# Designing a minibinder for a Bacteroidota dehydrogenase

The site on this Bacteroidota dehydrogenase poses a problem of mixed chemistry. Aromatic rings, which favor being covered, lie among charged side chains, which need water or a polar partner. A binder has to accommodate both.

Target sequence: MIRKVLTNYIEGRNNGDTARLSSAFHPQADLRSRDEKTGKLMIWPIADYISRFTPGAKINCTGKIISINIAGNAAQAKIKLYYPDKTYADYFNLLKIDEKWVIASKIFSIYPAHQ

Starting binder, 84 residues: NSEENRKVTEEELQGIAEKIIKVLVRMMGVEEKKARRVAEEVIKENLEKLLKMNLDEAHELQVKLILKKALGDYGETFLDIFYA

Modelled complex:
Amino acid sequence: MIRKVLTNYIEGRNNGDTARLSSAFHPQADLRSRDEKTGKLMIWPIADYISRFTPGAKINCTGKIISINIAGNAAQAKIKLYYPDKTYADYFNLLKIDEKWVIASKIFSIYPAHQ
Amino acid sequence: NSEENRKVTEEELQGIAEKIIKVLVRMMGVEEKKARRVAEEVIKENLEKLLKMNLDEAHELQVKLILKKALGDYGETFLDIFYA
């Protein structure tokens, strides 16, 4: 169940399948990161994140589920996104709401790709 | 030809630009008039090249060029966030 949600995230984002991408998240979810220029918290509400995708446009990225840890109706997961020049580490908080797992938040950091 | 080899249309280029404009305004606080001007300039300056690309290639180039022109040196930093 959680693995399907994470797969919808990976494949939705990488293939411009915005319906599939949207299905992985709670509507009130967000993405958060540290802004490298200012050092401050940057928050990207999920609706704004999804809206930046062009339907059908593919991204040259491979996603891999690294770990899933479940405690009752709460879970955390880690995904690595591999671009040719960079790797993203995504950390997710998930909740089971109305008998469905949804991503409630994502934080991430960015690494240079190994060459 | 297959859809993957189909060249992008001007309508599609404008659609991509609208999404980038929205991100610039909402996430980076760029004034809408500036964001729109930058996007239009990038399309006009690169139109012949963009029309020879498929959707994936055009999207990638437009994002890179618009973010760089709108945000200067920060554009490369934000490009990484854009692809989160």

The structures and binding effects described here all come from computation, and none is measured.

The binder meets the target through helices 1, 3 and 4 and its last residue, Ala84. Each round makes changes to the working design, meaning the best binder so far.

Round 1. What happens with methionine in place of Lys19 and tyrosine in place of Phe82? Result: The pair is predicted to impair binding. On helix 1, Met19 keeps lysine's contacts with target Arg52 and Phe53, but gives up the positive charge and the contact with target Thr54. On helix 4, Tyr82 holds target Arg52 as phenylalanine does. That points tentatively to position 19, and the starting design stays.

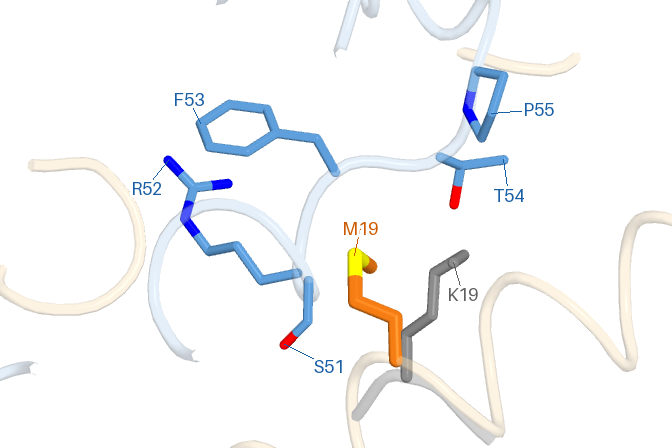
Methionine (orange) in place of Lys19 (gray), with target Arg52, Phe53 and Thr54 in blue. In every panel, a dashed line is a polar contact in that particular model; only those that persist from model to model count as bonds in the text.

Round 2. How does the binder fare with arginine in place of Glu4 and valine in place of Phe82? Result: Predicted binding is greatly reduced, and no reliable bound arrangement emerges. Glu4, in a loop, only grazes target Lys58, whereas Phe82 lies against target Arg52. Valine may be too short to replace the ring, although the charge reversal could also contribute.

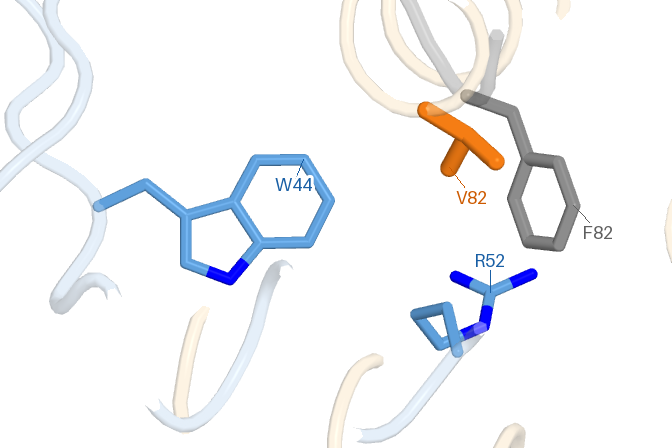
Valine in place of Phe82, with target Trp44 and Arg52.

Round 3. What about tryptophan in place of Met27 and tyrosine in place of Ala84? Result: The combination is computed to be unfavorable. On helix 1, Trp27 keeps target Trp44 and adds Tyr49 and Arg52, while Tyr84 newly reaches target Arg52, Tyr88 and Ile110. Helix 3, however, loses contacts with target Ala57 and Lys58. The larger rings may gain their contacts at the expense of the fit elsewhere.

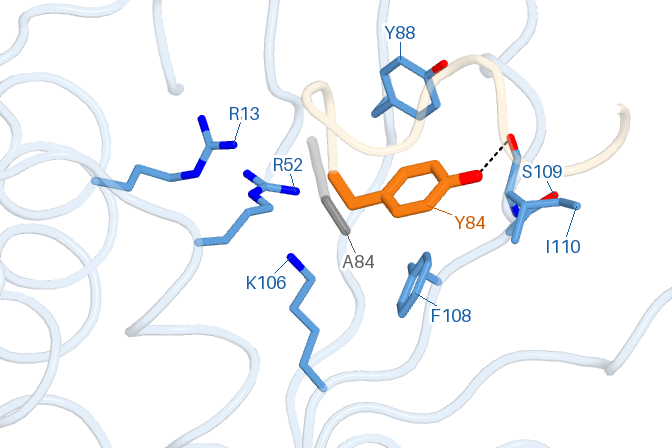
Tyrosine in place of Ala84, with target Arg13, Tyr88, Phe108 and Ile110.

Round 4. What comes of glutamate in place of Lys19 and histidine in place of Thr77? Result: This variant is predicted to bind far worse, and its placement is uncertain. Thr77, on helix 4, only brushes target Glu36, but Lys19 rests on target Arg52, Phe53 and Thr54. An acid might seem a natural partner for arginine, yet the shorter glutamate may fail to reproduce that packing.

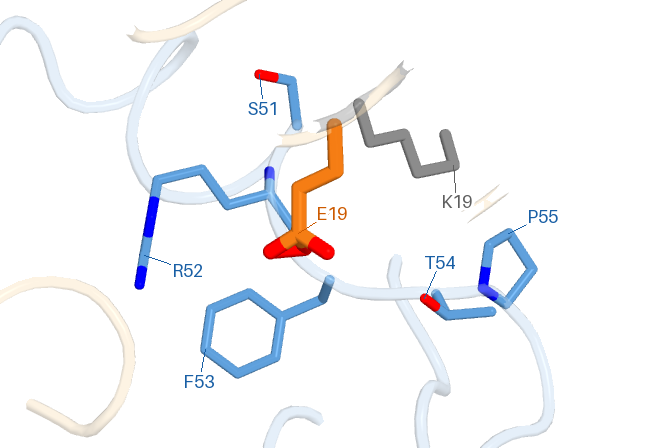
Glutamate in place of Lys19, with target Arg52, Phe53 and Thr54.

Round 5. What do leucine in place of Arg26, histidine in place of Asp56 and leucine in place of Ile81 do? Result: They are predicted to impair binding severely, leaving no dependable model of the complex. In the working design, Arg26 forms a salt bridge with target Asp48, Asp56 hydrogen-bonds to the backbone of target Lys58, and Ile81 touches target Met42 and Trp44. Leucine cannot form that bridge, but any of these changes could matter.

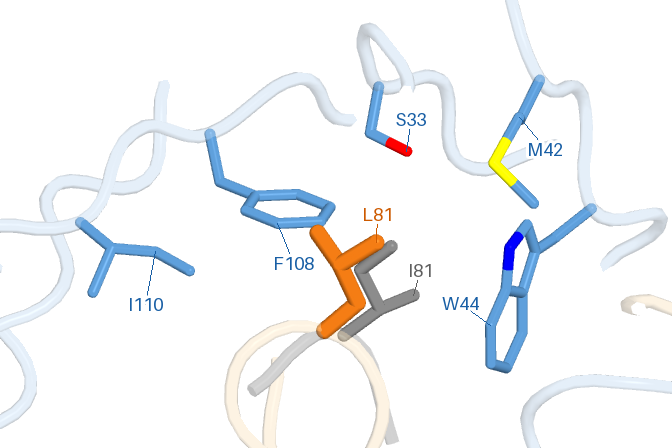
Leucine in place of Ile81, with target Met42, Trp44 and Phe108.

Round 6. Where do serine in place of Lys19, lysine in place of Gly72 and phenylalanine in place of the binder's Tyr83 lead? Result: Predicted binding falls sharply, and the binder cannot be placed with confidence. Serine lacks lysine's reach, and Gly72, though without a steady target contact, may help its loop turn. Binder Tyr83 bonds to target Arg13 and Tyr83 through its backbone, so those bonds do not directly need the lost hydroxyl.

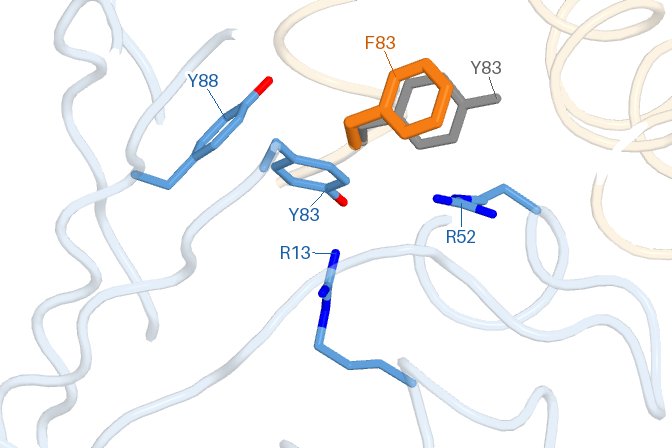
Phenylalanine in place of binder Tyr83, with target Arg13, Tyr83 and Tyr88.

Round 7. How does the binder's tip respond to leucine in place of Tyr83 and isoleucine in place of Ala84? Result: The pair is computed to be strongly unfavorable, with no trustworthy bound structure. The original residues pack against target Tyr83 and Phe108, and their backbone bonds to target Arg13, Tyr49 and Tyr83. Branched side chains may make that backbone harder to seat.

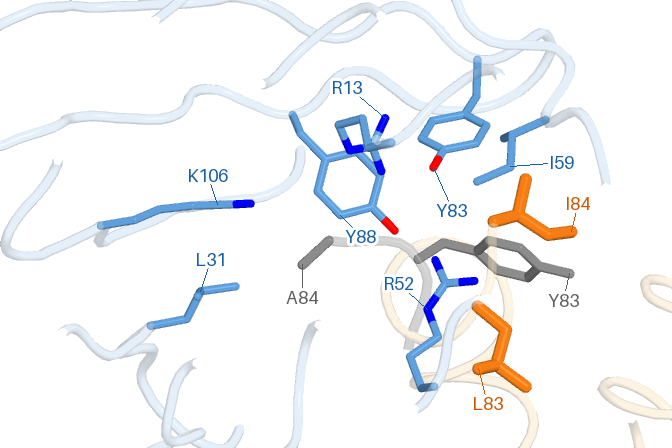
Leucine in place of binder Tyr83 and isoleucine in place of Ala84, overlaid on the working design's pose beside target Arg13, Tyr83 and Tyr88.

Round 8. What follows from tyrosine in place of Met27, lysine in place of Tyr74 and aspartate in place of Phe82? Result: The design is predicted to bind much worse, and its position is unresolved. The changes remove the helix 4 tyrosine that hydrogen-bonds to target Asp35 and the ring against target Arg52, while adding bulk beside target Trp44. Their costs cannot be separated.

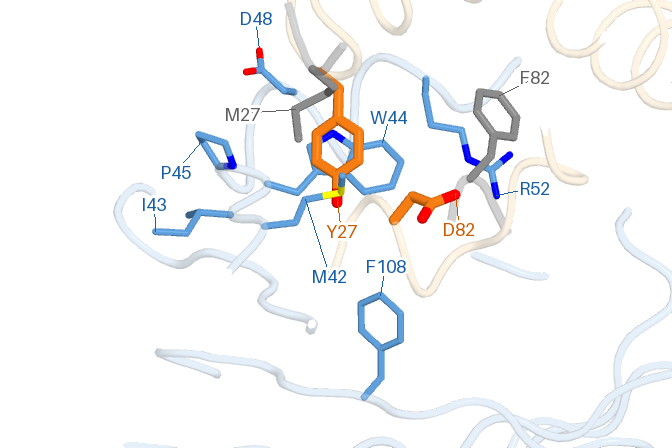
Tyrosine in place of Met27 and aspartate in place of Phe82, overlaid on the working design's pose beside target Trp44, Asp48 and Arg52.

Round 9. What happens with isoleucine in place of Met27 and serine in place of Asp56? Result: The pair is predicted to improve binding. Ile27 keeps target Trp44 and also touches Asp48, while Ser56, on helix 3, preserves the hydrogen bond to the backbone of target Lys58. Binder Ala84 gains contact with target Tyr88. Isoleucine is less flexible than methionine, and serine sheds water more easily than aspartate, so either could help. Both enter the working design.

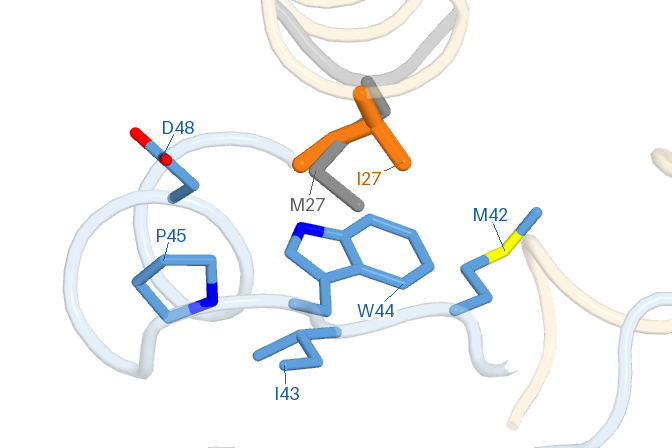
Isoleucine in place of Met27, with target Trp44, Pro45 and Asp48.

Round 10. What about arginine in place of Lys19, proline in place of Glu31 and glycine in place of Leu67? Result: Predicted binding is essentially unchanged. Arg19 keeps target Arg52 and Thr54 and hydrogen-bonds to the backbone of target Phe53, but Ile27 loses target Asp48 and binder Phe78 loses target Met42. Positions 31 and 67 make no steady target contact, though glycine could loosen helix 3. Gains and losses may cancel, and nothing is carried forward.

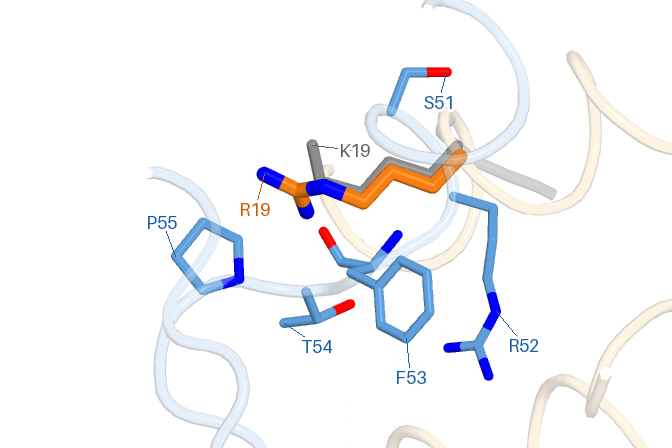
Arginine in place of Lys19, with target Arg52, Phe53 and Thr54.

Round 11. What is the effect of asparagine in place of both Arg26 and Leu55? Result: Predicted binding is greatly reduced. The salt bridge to target Asp48 dwindles to a faint contact, as does leucine's packing on the target loop at Thr54, Gly56 and Ala57. Binder His59 also loses target Ala57. Asparagine probably lacks the charge and reach for the first job and the nonpolar surface for the second.

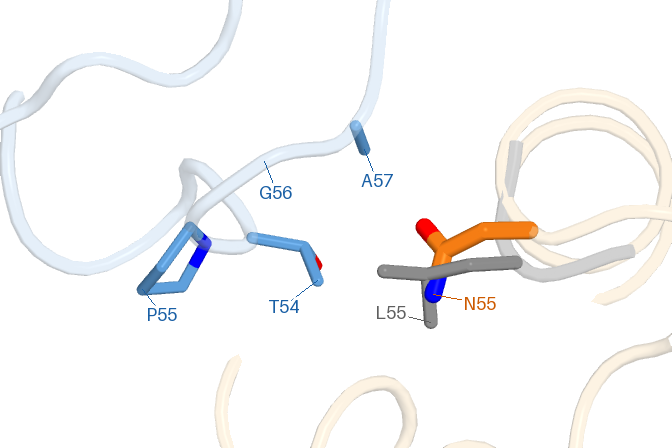
Asparagine in place of Leu55, with target Thr54, Gly56 and Ala57.

Round 12. How does the binder fare with leucine in place of Val23, alanine in place of Ile81 and valine in place of Ala84? Result: It is predicted to bind far worse. Positions 23 and 81 both leave target Trp44, touching target Asp48 and Phe108 respectively. The last residue's backbone bonds switch from target Arg13 and Tyr49 to Tyr9 and Lys106. Even among nonpolar residues, changes of size appear able to shift the interface.

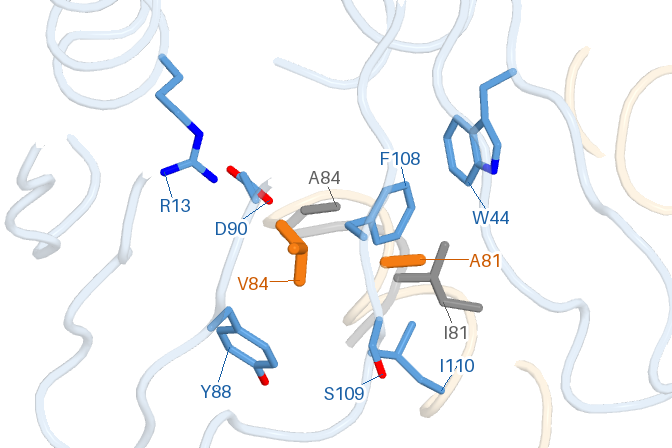
Alanine in place of Ile81 and valine in place of Ala84, with target Trp44, Tyr88 and Phe108.

Round 13. What do serine in place of Lys19, threonine in place of Ile27 and methionine in place of Asp80 do? Result: Together they are computed to be highly unfavorable. Ser19 loses target Arg52 and Phe53, and Thr27 keeps target Trp44 but drops Asp48. On helix 4, Met80 still lies against target Lys86 but cannot form aspartate's salt bridge. Lost packing and lost charge pairing plausibly both contribute.

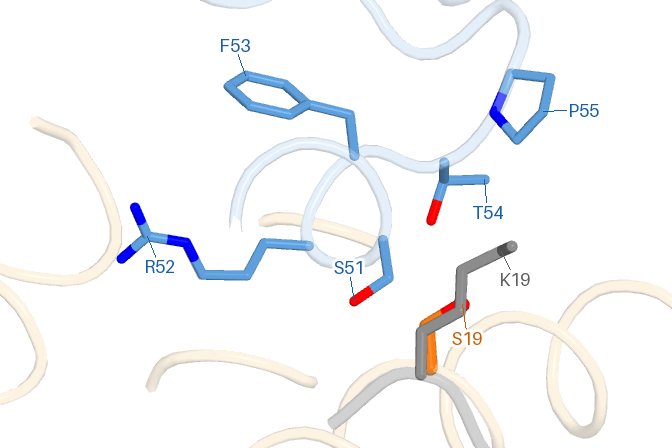
Serine in place of Lys19, with target Ser51, Arg52 and Thr54.

Round 14. What comes of arginine in place of Lys19, with alanine in place of both His59 and Glu60? Result: Predicted binding is improved. Arg19 rests on target Arg52 and Thr54, without lysine's Phe53 contact. Ala59 only skims target Ala57, where histidine packs, and position 60 has no steady contact either way. Meanwhile, binder Ser56 gains packing on target Ala57 and Lys58, and binder Tyr83 reaches target Ile59, though Ile81 leaves target Trp44. Trimming helix 3 may let it settle closer, but no change is isolated. All three are carried forward.

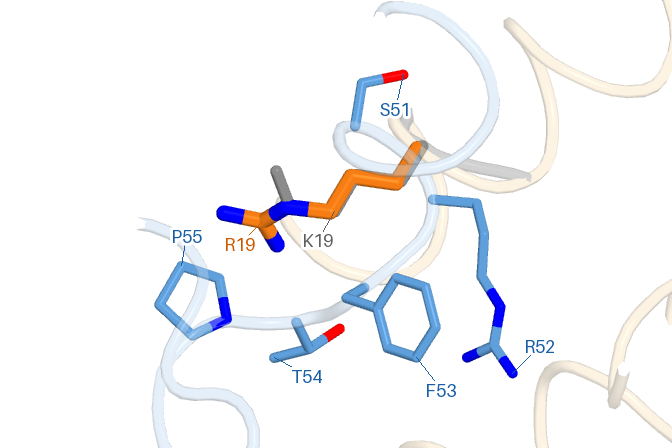
Arginine in place of Lys19, beside the target stretch from Ser51 to Pro55.

Round 15. Where do arginine in place of Ser56 and valine in place of Tyr74 lead? Result: They are predicted to impair binding greatly. Arg56 still touches target Lys58, but loses the backbone hydrogen bond and brings like charges together. Val74 gives up tyrosine's bond to target Asp35 and its packing on target Asp35 and Lys37. Weakening two separate anchors probably explains the drop.

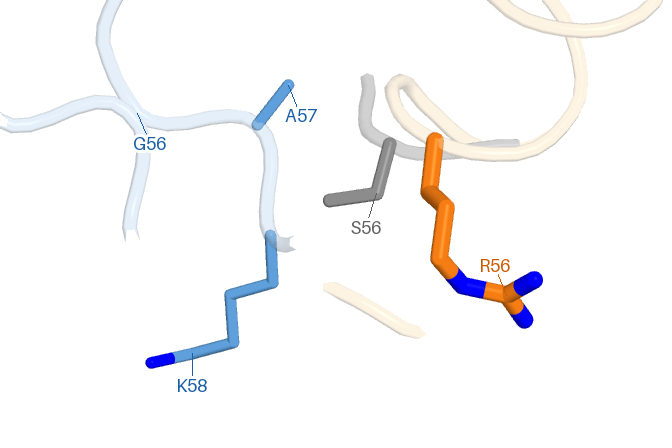
Arginine in place of Ser56, with target Gly56, Ala57 and Lys58.

Round 16. What happens with methionine in place of both Arg19 and Phe82, and leucine in place of Phe78? Result: This variant is predicted to bind much worse. Met19 loses target Thr54, as in round 1, while Leu78 loses target Met42 and Met82 loses target Trp44. New contacts elsewhere do not compensate, suggesting that flat rings may cover this patch better than aliphatic chains.

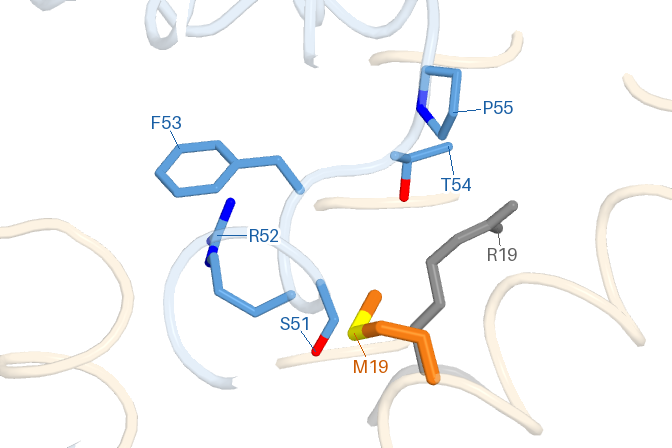
Methionine in place of Arg19, with target Arg52, Phe53 and Thr54.

Round 17. What follows from alanine in place of Gln62, arginine in place of Lys69 and tyrosine in place of Phe82? Result: Predicted binding is about the same, and the working design stays. Positions 62 and 69, on helix 3, make no steady target contact, and Tyr82 keeps phenylalanine's contacts with target Trp44 and Arg52. The hydroxyl seems tolerated, which adds to the suspicion that Met19 is the costly change in round 1.

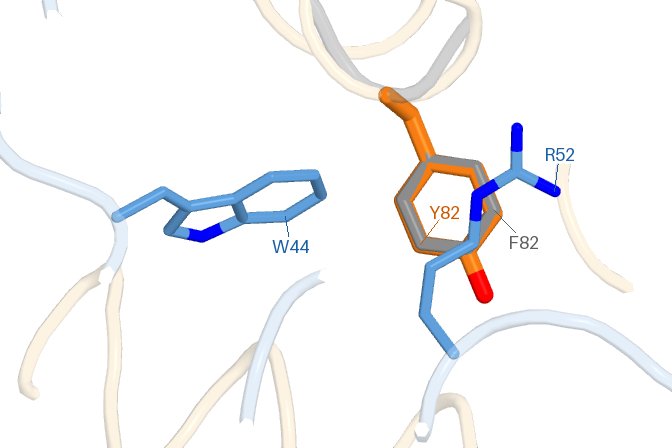
Tyrosine in place of Phe82, with target Trp44 and Arg52.

The best design overall comes from round 14. It differs from the start by Arg19, Ile27, Ser56, Ala59 and Ala60, and is predicted to bind far better, with a confidently modelled interface.

Final sequence: NSEENRKVTEEELQGIAERIIKVLVRIMGVEEKKARRVAEEVIKENLEKLLKMNLSEAAALQVKLILKKALGDYGETFLDIFYA

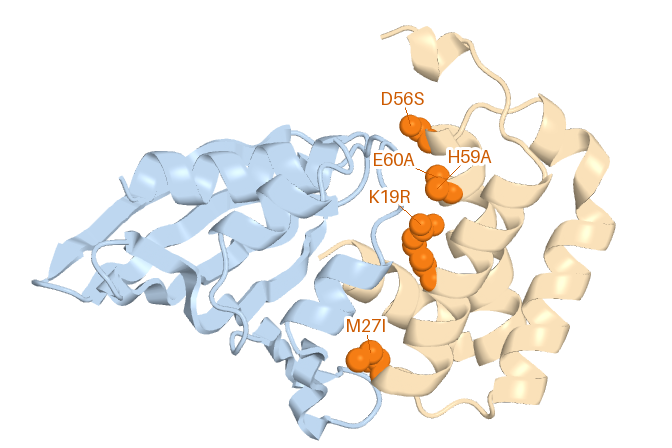
The final complex, with the target pale blue, the binder pale orange and side chains that differ from the start as orange spheres.

What does this target want from a binder? Every round combines changes, so preferences at single positions are inferences. Around target Met42, Trp44 and Arg52, the predictions favor closely fitted nonpolar residues: compact Val23, Ile27 and Ile81, with aromatic rings at binder positions 78 and 82. At position 19 they favor a long, positively charged side chain spanning target Arg52 and Thr54. Along the target loop from Thr54 to Lys58, they favor nonpolar Leu55 and a small hydrogen-bonding residue at 56, with alanines at 59 and 60.

The favored designs also keep their polar anchors: binder Arg26 with target Asp48, binder Tyr74 with target Asp35, and binder Asp80 with target Lys86. They end in Tyr83 and Ala84, whose backbone engages target Arg13, Tyr49 and Tyr83. The predictions argue against serine, glutamate or methionine at 19, large rings at 27, nonaromatic residues at 82, added bulk at 84, and giving up the polar anchors.